# Side-chain requirements of a nanobody designed against RNA polymerase subunit sigma-70

The target, RNA polymerase subunit sigma-70 (possibly a single domain of it): MGETDEDLWRDCITGNADAFGALFDRHADAVFRYCLSRCGSWHDAEELVSITFLEAWRQRDRLRPEKDTVLPWLLGVATNANRNRARGSRRHADFLARLPHSDPRHGQHEADHAEAVASRLDAERAVRELLDTTAGLNDGERDVVVLCLMNGIGQEEAAKTLGVRTGTVKSRLHRARAKLAAMNRDLVPIEQLDTTIVEARLP

The starting nanobody (VHH) of 115 residues: QLQLVESGGGLVQAGGSMRLSCAASRNIASYYVGWHRQAPGKQRELVAKIEILGTSYADSVKGRFTISRDNTKNTVYLQMNSLKVEDTAVYYCAAENILLGVSYWGQGTQVTVSS

Backbone model:
């Protein structure tokens, strides 16, 4: 008996913690993947997820979800929380643990098996290498790269997440790919490299 | 440019097992990596894929095939168990740079499953 994100959110506005727990269960994995892509650390990503959902709960009466999903809004909350995470605290993990839902494992780190630890370390390494590759991008370019290329978020949804127009997302992605191709010439076939360099240099 | 070299193919009896390897010429941590196959007279199909946080499999191989990667050796593996005659194909390693969107393919390795 699934409810839409809009239905669940309307229940959240009235203070229904069960509905918020259902939204958490539905979206926590996508939010976590995004948070990991921003932090490069499993532990920091878990904390950022906690901050994100705490802030989402605090702002629940300020959002008017459009259409079928709150995910772009949640990712926007995560983006803002990431910029401020130096001010964050471990207390947010306690908030998630007290939600009336059955996902204690996501709120707990996976220290149960050596295979889970190895998989976590592989994911951290992958993200850190991707983030290092983005070091030459400005913040706006990096935001769209993380959303669209690392997390597969559509350009329209990324625009909603960042509070910009879709055309801005398109232009930022174009410039970001051009910069990335220029910084990684040995990885781009010569035919594609020549085309990419010309396009990247055109304003 | 990224080079991918598959190995480990050959002839195996139905019900048997085989492990394919794909050696990459450089670090592949920032790539989506996977295995595809093309049987005679058929289109190439995705078999298994590694993403940042997980793996996915074609329905025809779920529970029998396992994809894995060793980033210290720049190598991707496909463990194939309970092989069937319909698994006979040329298997290709593929990598797509996550940020650049550029794809690279290996030359393929033949897997033949006899009854």
């Amino acid at each position: 008996m699934g409810e839409t994100d809009e239905d669940l959110w309307r229940d959240c506005i009235t203070g229904n913690a069960d509905a918020f727990g259902a939204l958490f269960d539905r979206h926590a994995d996508a939010v976590f993947r995004y948070c990991l892509s921003r932090c490069g650390s499993w532990h920091d990503a878990e904390e950022l997820v906690s901050i994100t959902f705490l802030e989402a709960w605090r702002q629940r009466d300020r959002l008017r979800p459009e259409k079928d999903t709150v995910l772009p809004w949640l990712l926007g909350v995560a983006t803002n929380a990431n910029r401020n995470r130096a001010r964050g605290s471990r207390r947010h993990a306690d908030f998630l643990a007290r939600l009336p839902h059955s996902d204690p494992r996501h709120g707990q780190h996976e220290a149960d098996h050596a295979e889970a630890v190895a998989s976590r370390l592989d994911a951290e390494r992958a993200v850190r290498e991707l983030l290092d590759t983005t070091a030459g991008l400005n913040d706006g370019e990096r935001d769209v790269v993380v959303l669209c290329l690392m997390n597969g978020i559509g350009q329209e949804e990324a625009a909603k997440t960042l509070g910009v127009r879709t055309g801005t997302v398109k232009s930022r992605l174009h410039r970001a790919r051009a910069k990335l191709a220029a910084m990684n010439r040995d990885l781009v076939p010569i035919e594609q490299l020549d085309t990419t360099i010309v396009e990247a240099r055109l304003p | 440019q990224l080079q991918l070299v598959e190995s480990g193919g050959g002839l195996v009896q139905a019900g048997g097992s085989m492990r394919l390897s794909c050696a990459a010429s450089r670090n592949i941590a920032s790539y989506y990596v996977g295995w595809h196959r093309q049987a005679p007279g058929k289109q190439r199909e995705l078999v298994a894929k590694i993403e940042i946080l997980g793996t996915s499999y074609a329905d025809s191989v779920k529970g029998r095939f396992t994809i894995s990667r060793d980033n210290t050796k720049n190598t991707v593996y496909l463990q194939m168990n309970s092989l069937k005659v319909e698994d006979t194909a040329v298997y290709y390693c593929a990598a797509e740079n996550i940020l650049l969107g550029v794809s690279y393919w290996g030359q393929g390795t033949q897997v033949t499953v006899s009854s």

The site is mostly helical and largely hydrophobic. The binder's CDR3 sets I98, L99 and L100 against a surface formed by target L130, T133, M150, L180 and L187. CDR1 lies along target A126, E129 and L130, while L53 of CDR2 meets a second patch, made of target F32, R33, L36 and W42.

All structures and binding effects described here are computed, and none of the nanobodies has been made or assayed. Residues are numbered sequentially along each chain, not by an antibody scheme, and every change is in the binder.

## 1. Positions 31, 52 and 100

Y31→L + I52→A + L100→S is predicted to be severely damaging relative to the starting design. Originally, binder L100 rests on target L180 and L187, while binder Y31 and I52 only graze the site. The mutant cannot be placed reliably, so its contacts are unknown. Exchanging leucine for a small polar serine beside two target leucines is a plausible cause, although the three changes cannot be separated.

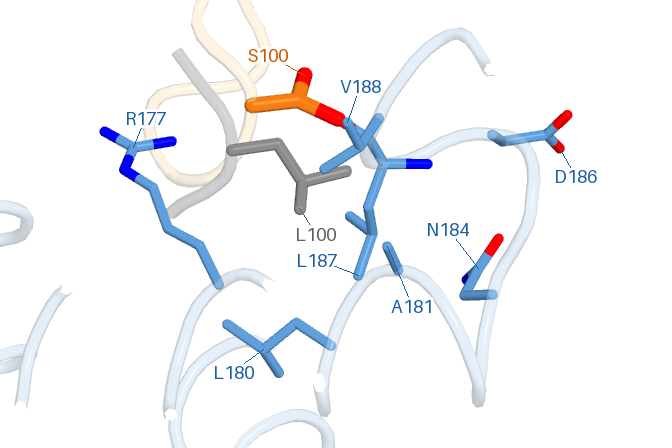
L100→S near target L180, N184 and L187, with the old side chain in gray, the new one in orange and target residues in blue. Each close-up shows one of several predicted models, with close polar atoms joined by dashes; the text follows the consensus of the predictions, so the two can differ.

## 2. Positions 98 and 104

I98→Y + Y104→D is predicted to be tolerated without benefit, so the starting design remains the running best. Tyrosine at 98 keeps the contact with target L130 but not that with M150, and aspartate at 104 gives up a hydrogen bond to the backbone of target L187. Elsewhere, binder N27 loses its hydrogen bond to target E129, while binder I52 settles against target A126 and V127. These gains and losses may roughly cancel.

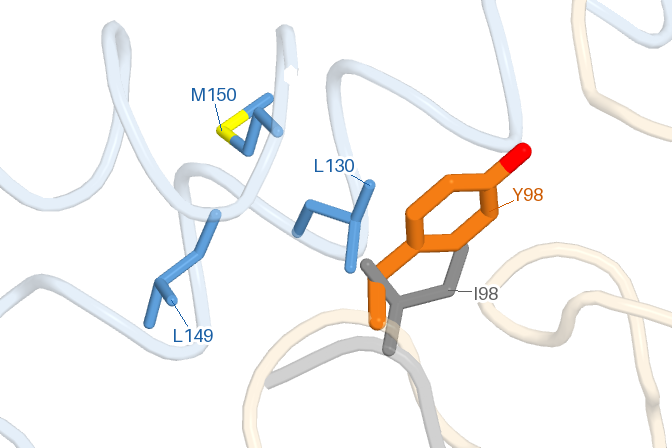
I98→Y beside target L130, L149 and M150.

## 3. Positions 29, 53 and 98

A29→P + L53→M + I98→P is predicted to be advantageous and becomes the running best. Binder P29 still lies on target A126, and the flexible methionine meets the same target F32, R33, L36 and W42 as the leucine did. Binder P98 retains target L130 but releases M150. In a shifted pose, binder S30 replaces N27 as the hydrogen-bond partner of target E129, and binder S30 and I52 both gain contact with target A126. The prolines may stiffen their loops in a useful shape, but no single change can be credited.

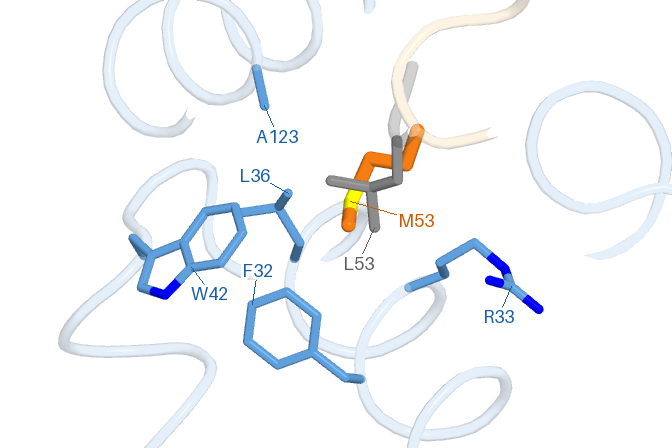
L53→M among target F32, R33, L36, W42 and A123.

## 4. Positions 26, 52 and 103

For R26→W + I52→L + S103→Q, the predicted effect is damaging, and the mutant is set aside. Neither residue at 26 holds a lasting contact, and position 103 loses only a glancing one with target Q192. The clearest difference is at 52, where isoleucine touches target A123, A126, V127 and L130, whereas leucine, in an altered pose, keeps only A126 and V127. The branching of isoleucine may fit this helix face better.

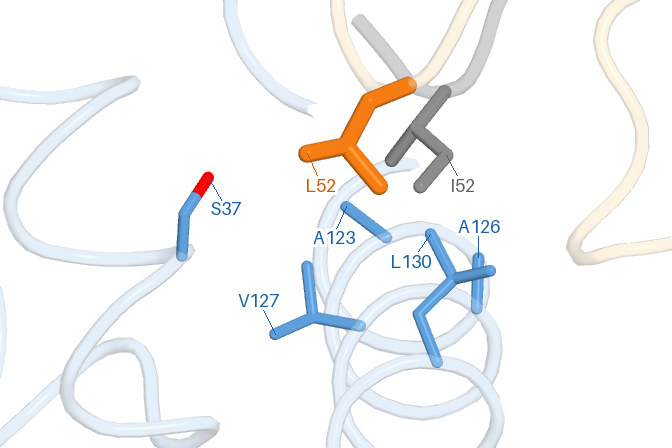
I52→L with target A123, A126, V127 and L130.

## 5. Positions 99 and 100

L99→I + L100→H is predicted to be strongly damaging. In the running best, binder L99 lies against target L130, T133, L149 and M150, and binder L100 against target L180, N184 and L187. No dependable pose emerges for the mutant. Isoleucine branches closer to the backbone and histidine introduces a polar ring, and either could spoil the fit to this mostly nonpolar surface.

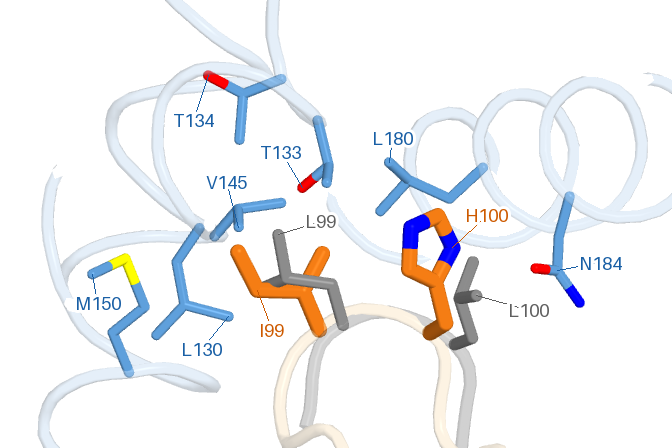
L99→I + L100→H with target L130, T133, M150, L180 and N184.

## 6. Positions 29, 53 and 104

P29→A + M53→D + Y104→M has a heavily damaging predicted effect. Aspartate at 53 stays against target R33 and forms a salt bridge with target R105, but abandons target F32, L36 and W42. Alanine at 29 only brushes target A126, and methionine at 104 loses the tyrosine's contacts with target L187 and P189. The pose moves, and binder E51 pairs with target R33. The new salt bridges apparently fail to repay the lost packing, perhaps because a carboxylate is costly to desolvate near a hydrophobic patch.

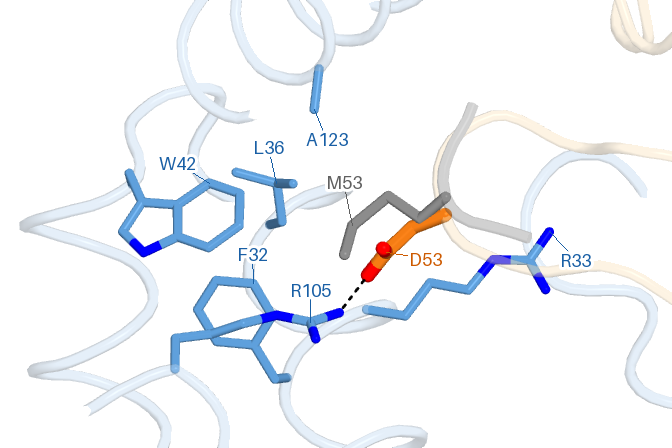
M53→D with target F32, R33, L36, W42 and R105.

## 7. Positions 102, 103 and 104

V102→I + S103→R + Y104→P is predicted to be tolerated, leaving the running best in place. As the binder repositions, residue 102 trades target V188 and P189 for L187, and the arginine merely skims target E199. Proline removes the tyrosine's hydrogen bond to target L187 and its packing against P189, while binder L99 gains target V145. Together with mutant 2, this suggests that binder Y104 is dispensable.

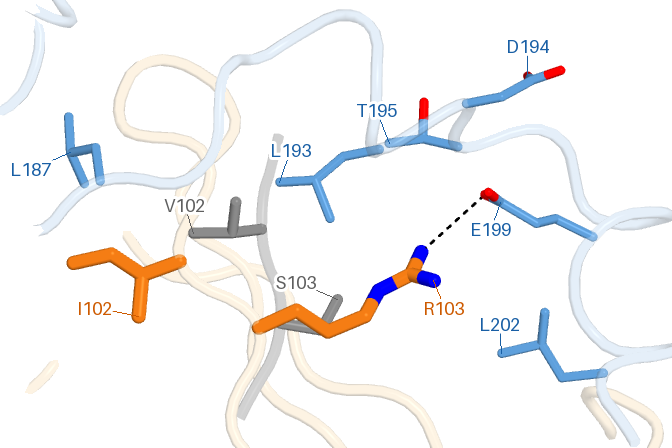
V102→I + S103→R near target L187, L193 and E199, with the old binder superposed on the new pose.

## 8. Positions 97 and 100

The pair N97→T + L100→I is predicted to be damaging. Isoleucine at 100 still meets target N184 and L187 but no longer reaches L180, and threonine at 97 loses a marginal contact with target L130. Because leucine and isoleucine are similarly hydrophobic, shape probably matters at 100, though the change at 97 may contribute.

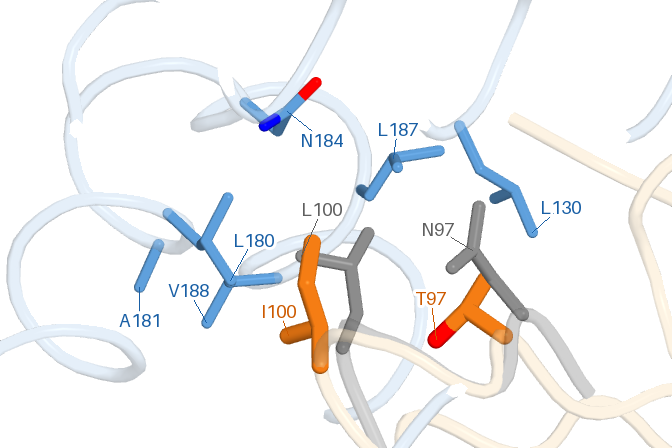
N97→T + L100→I with target L130, L180, N184 and L187.

## 9. Positions 31, 52 and 99

Y31→D + I52→L + L99→T is predicted to be severely damaging. The mutant has no trustworthy placement on the target. Threonine is shorter and more polar than leucine and is unlikely to span target L130, T133, L149 and M150 as binder L99 does. However, I52→L also appears in the damaging mutant 4, and binder Y31, despite lacking a stable target contact, may support its loop.

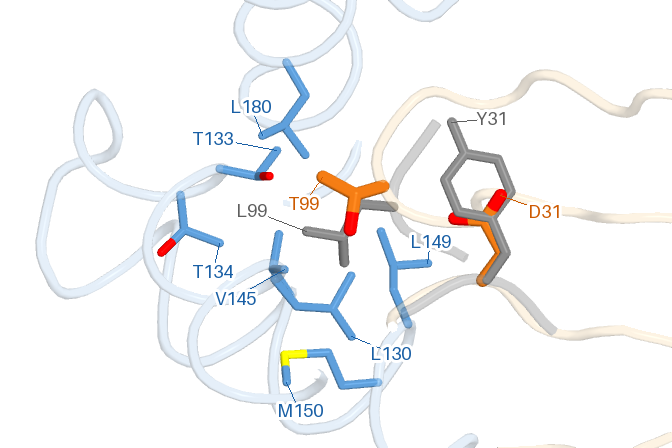
Y31→D + L99→T near target L130, T133, L149 and M150, with the mutant superposed on the earlier design's pose.

## 10. Positions 29, 32 and 100

With P29→M + Y32→M + L100→P, the predicted effect is strongly damaging. Methionine at 29 adds target D122 and R125 to the existing contact with A126, but methionine at 32 loses the tyrosine's hydrogen bond to the backbone of target M150. Proline at 100 keeps only target L180, and in the displaced pose binder L99 leaves target T133. The proline may distort the tip of CDR3, compounding the loss at 32.

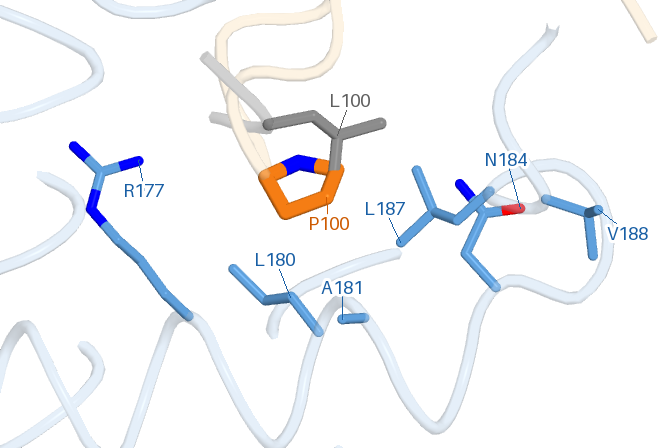
L100→P with target L180, N184 and L187.

## 11. Positions 31, 98 and 104

Y31→L + P98→L + Y104→M is predicted to be highly damaging. Leucine at 98 leaves target L130 and scarcely reaches L149, methionine at 104 loses target L187 and P189, and position 31 remains disengaged. The pose changes, and CDR1 loses the hydrogen bonds from binder S30 to target E129 and from binder Y32 to target M150. A new salt bridge between binder R26 and target D186 evidently does not compensate. Altered loop conformations could explain such dispersed losses.

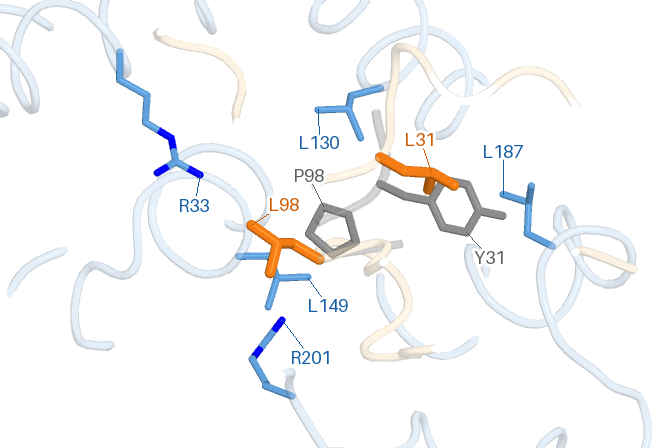
Y31→L + P98→L with target R33, L130, L149 and L187.

## 12. Positions 30, 97 and 103

S30→V + N97→W + S103→F is predicted to be tolerated but neutral, and is not carried forward. Where asparagine hardly touches the target, tryptophan covers target T133, L180, N184, L187 and V188; the phenylalanine stays peripheral. Valine cannot make the serine's side-chain hydrogen bond to target E129, which binder N27 takes over. In the adjusted pose, binder I52 loses target A123 and A126, and binder M53 loses target W42. Extra packing by CDR3 thus seems to be offset at CDR2.

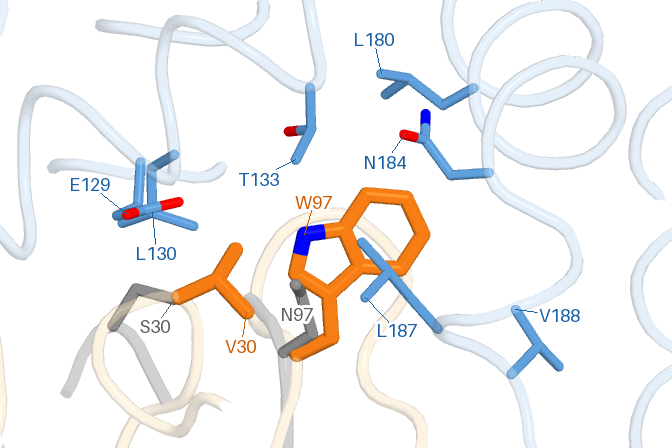
S30→V + N97→W with target E129, L130, T133, L180 and L187.

## 13. Positions 27, 54 and 56

N27→L + G54→L + S56→D is predicted to be advantageous, and all three changes enter the running best. Leucine at 54 lies against target R33, whose aliphatic stem offers a nonpolar surface that glycine leaves unused. Neither binder L27 nor D56 makes a persistent contact. With a shift in pose, binder Y32 gains packing against target M150, and binder M53 takes over target A123 from binder I52. The added packing is a reasonable explanation, although no change is tested alone.

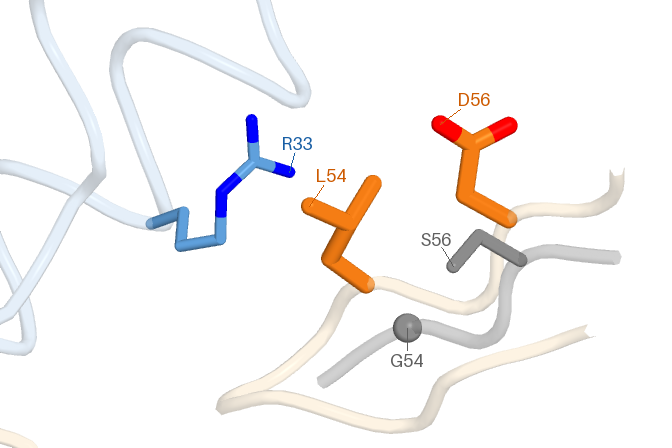
G54→L + S56→D with target R33.

## 14. Positions 54, 99 and 103

L54→K + L99→M + S103→V is tolerated in the prediction, with no gain over the running best, which is kept. Lysine preserves the contact with target R33, though it brings like charges together, and valine only grazes target Q192. Methionine at 99 keeps target L130 and a backbone hydrogen bond to target R177, exchanging T133 and L149 for V145 and M150. Set beside mutants 5 and 9, this suggests that position 99 suits a long hydrophobic side chain without β-branching.

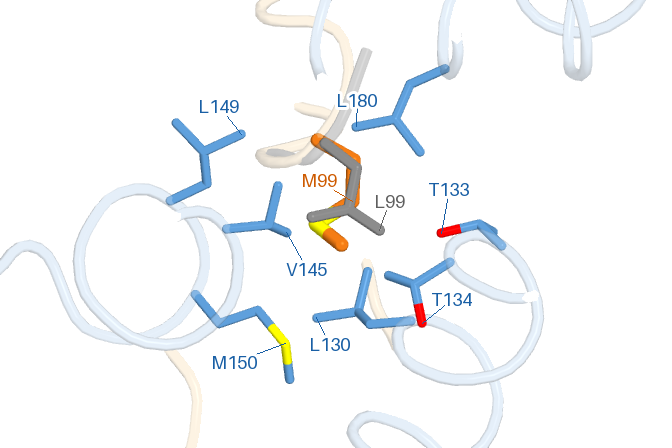
L99→M among target L130, T133, V145, L149 and M150.

## 15. Positions 30 and 53

S30→G + M53→G is predicted to be advantageous and is adopted. Glycine at 30 gives up the serine's packing but still hydrogen-bonds to target E129, through its backbone. Glycine at 53 vacates the patch around target F32 and W42, and binder L99 loses target L149. In the new pose, however, binder E51 and I52 close onto target R33, and binder L54 reaches target F32. Removing side chains may let CDR2 reseat itself so that neighbouring residues cover the patch.

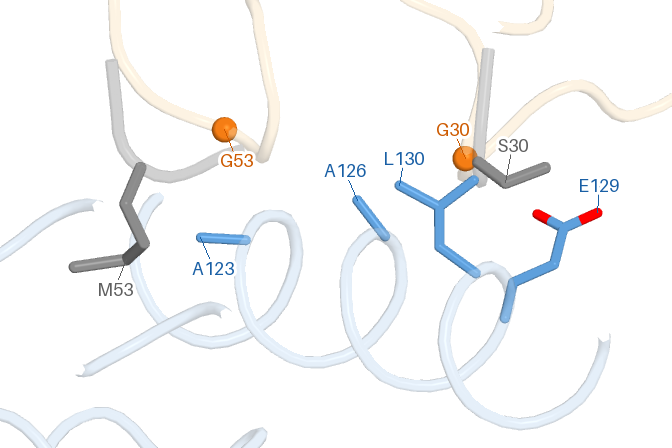
S30→G + M53→G near target A123, A126, E129 and L130, with the old binder superposed on the new pose.

## The resulting design and the preferences of the site

Mutant 15 is the best design overall and is predicted to be far better than the start, with a confidently modelled interface. It carries N27→L + A29→P + S30→G + L53→G + G54→L + S56→D + I98→P.

Its sequence is: QLQLVESGGGLVQAGGSMRLSCAASRLIPGYYVGWHRQAPGKQRELVAKIEIGLTDYADSVKGRFTISRDNTKNTVYLQMNSLKVEDTAVYYCAAENPLLGVSYWGQGTQVTVSS

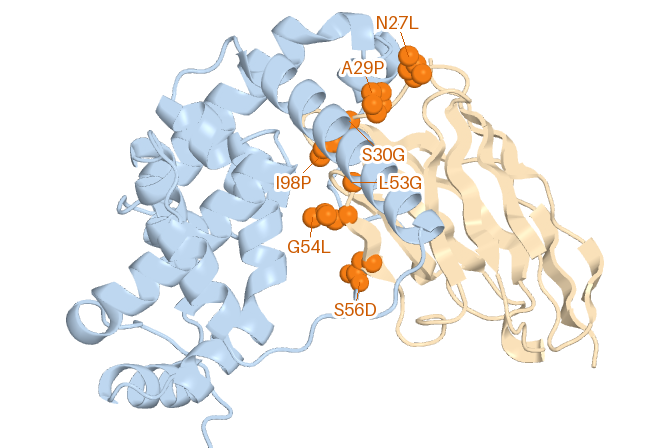
The final complex, with the target in pale blue, the binder in pale orange and side chains that differ from the start as orange spheres.

Because every mutant combines changes, the preferences of individual positions are inferences. In CDR3, the predictions favor a hydrophobic tip: proline at 98 on target L130, leucine (or methionine) at 99 beside the same residue, and leucine at 100 against target L180 and N184. In CDR1, they favor proline at 29 against target R125 and E129, glycine at 30 with a backbone hydrogen bond to that glutamate, and tyrosine at 32 on target M150.

In CDR2, the favored arrangement has glutamate at 51 in a salt bridge with target R33, and isoleucine at 52 against target R33 and V127. Target F32 and W42 appear to need hydrophobic cover, supplied either from position 53 or, as in the best design, by leucine at 54 next to a glycine. Binder positions 102 to 104 are comparatively permissive.

The predictions argue against polar or β-branched residues at binder positions 99 and 100, proline at 100 and aspartate at 53. They also counsel caution in replacing binder Y31, Y32 or I52, and in accepting new salt bridges at the expense of nonpolar packing.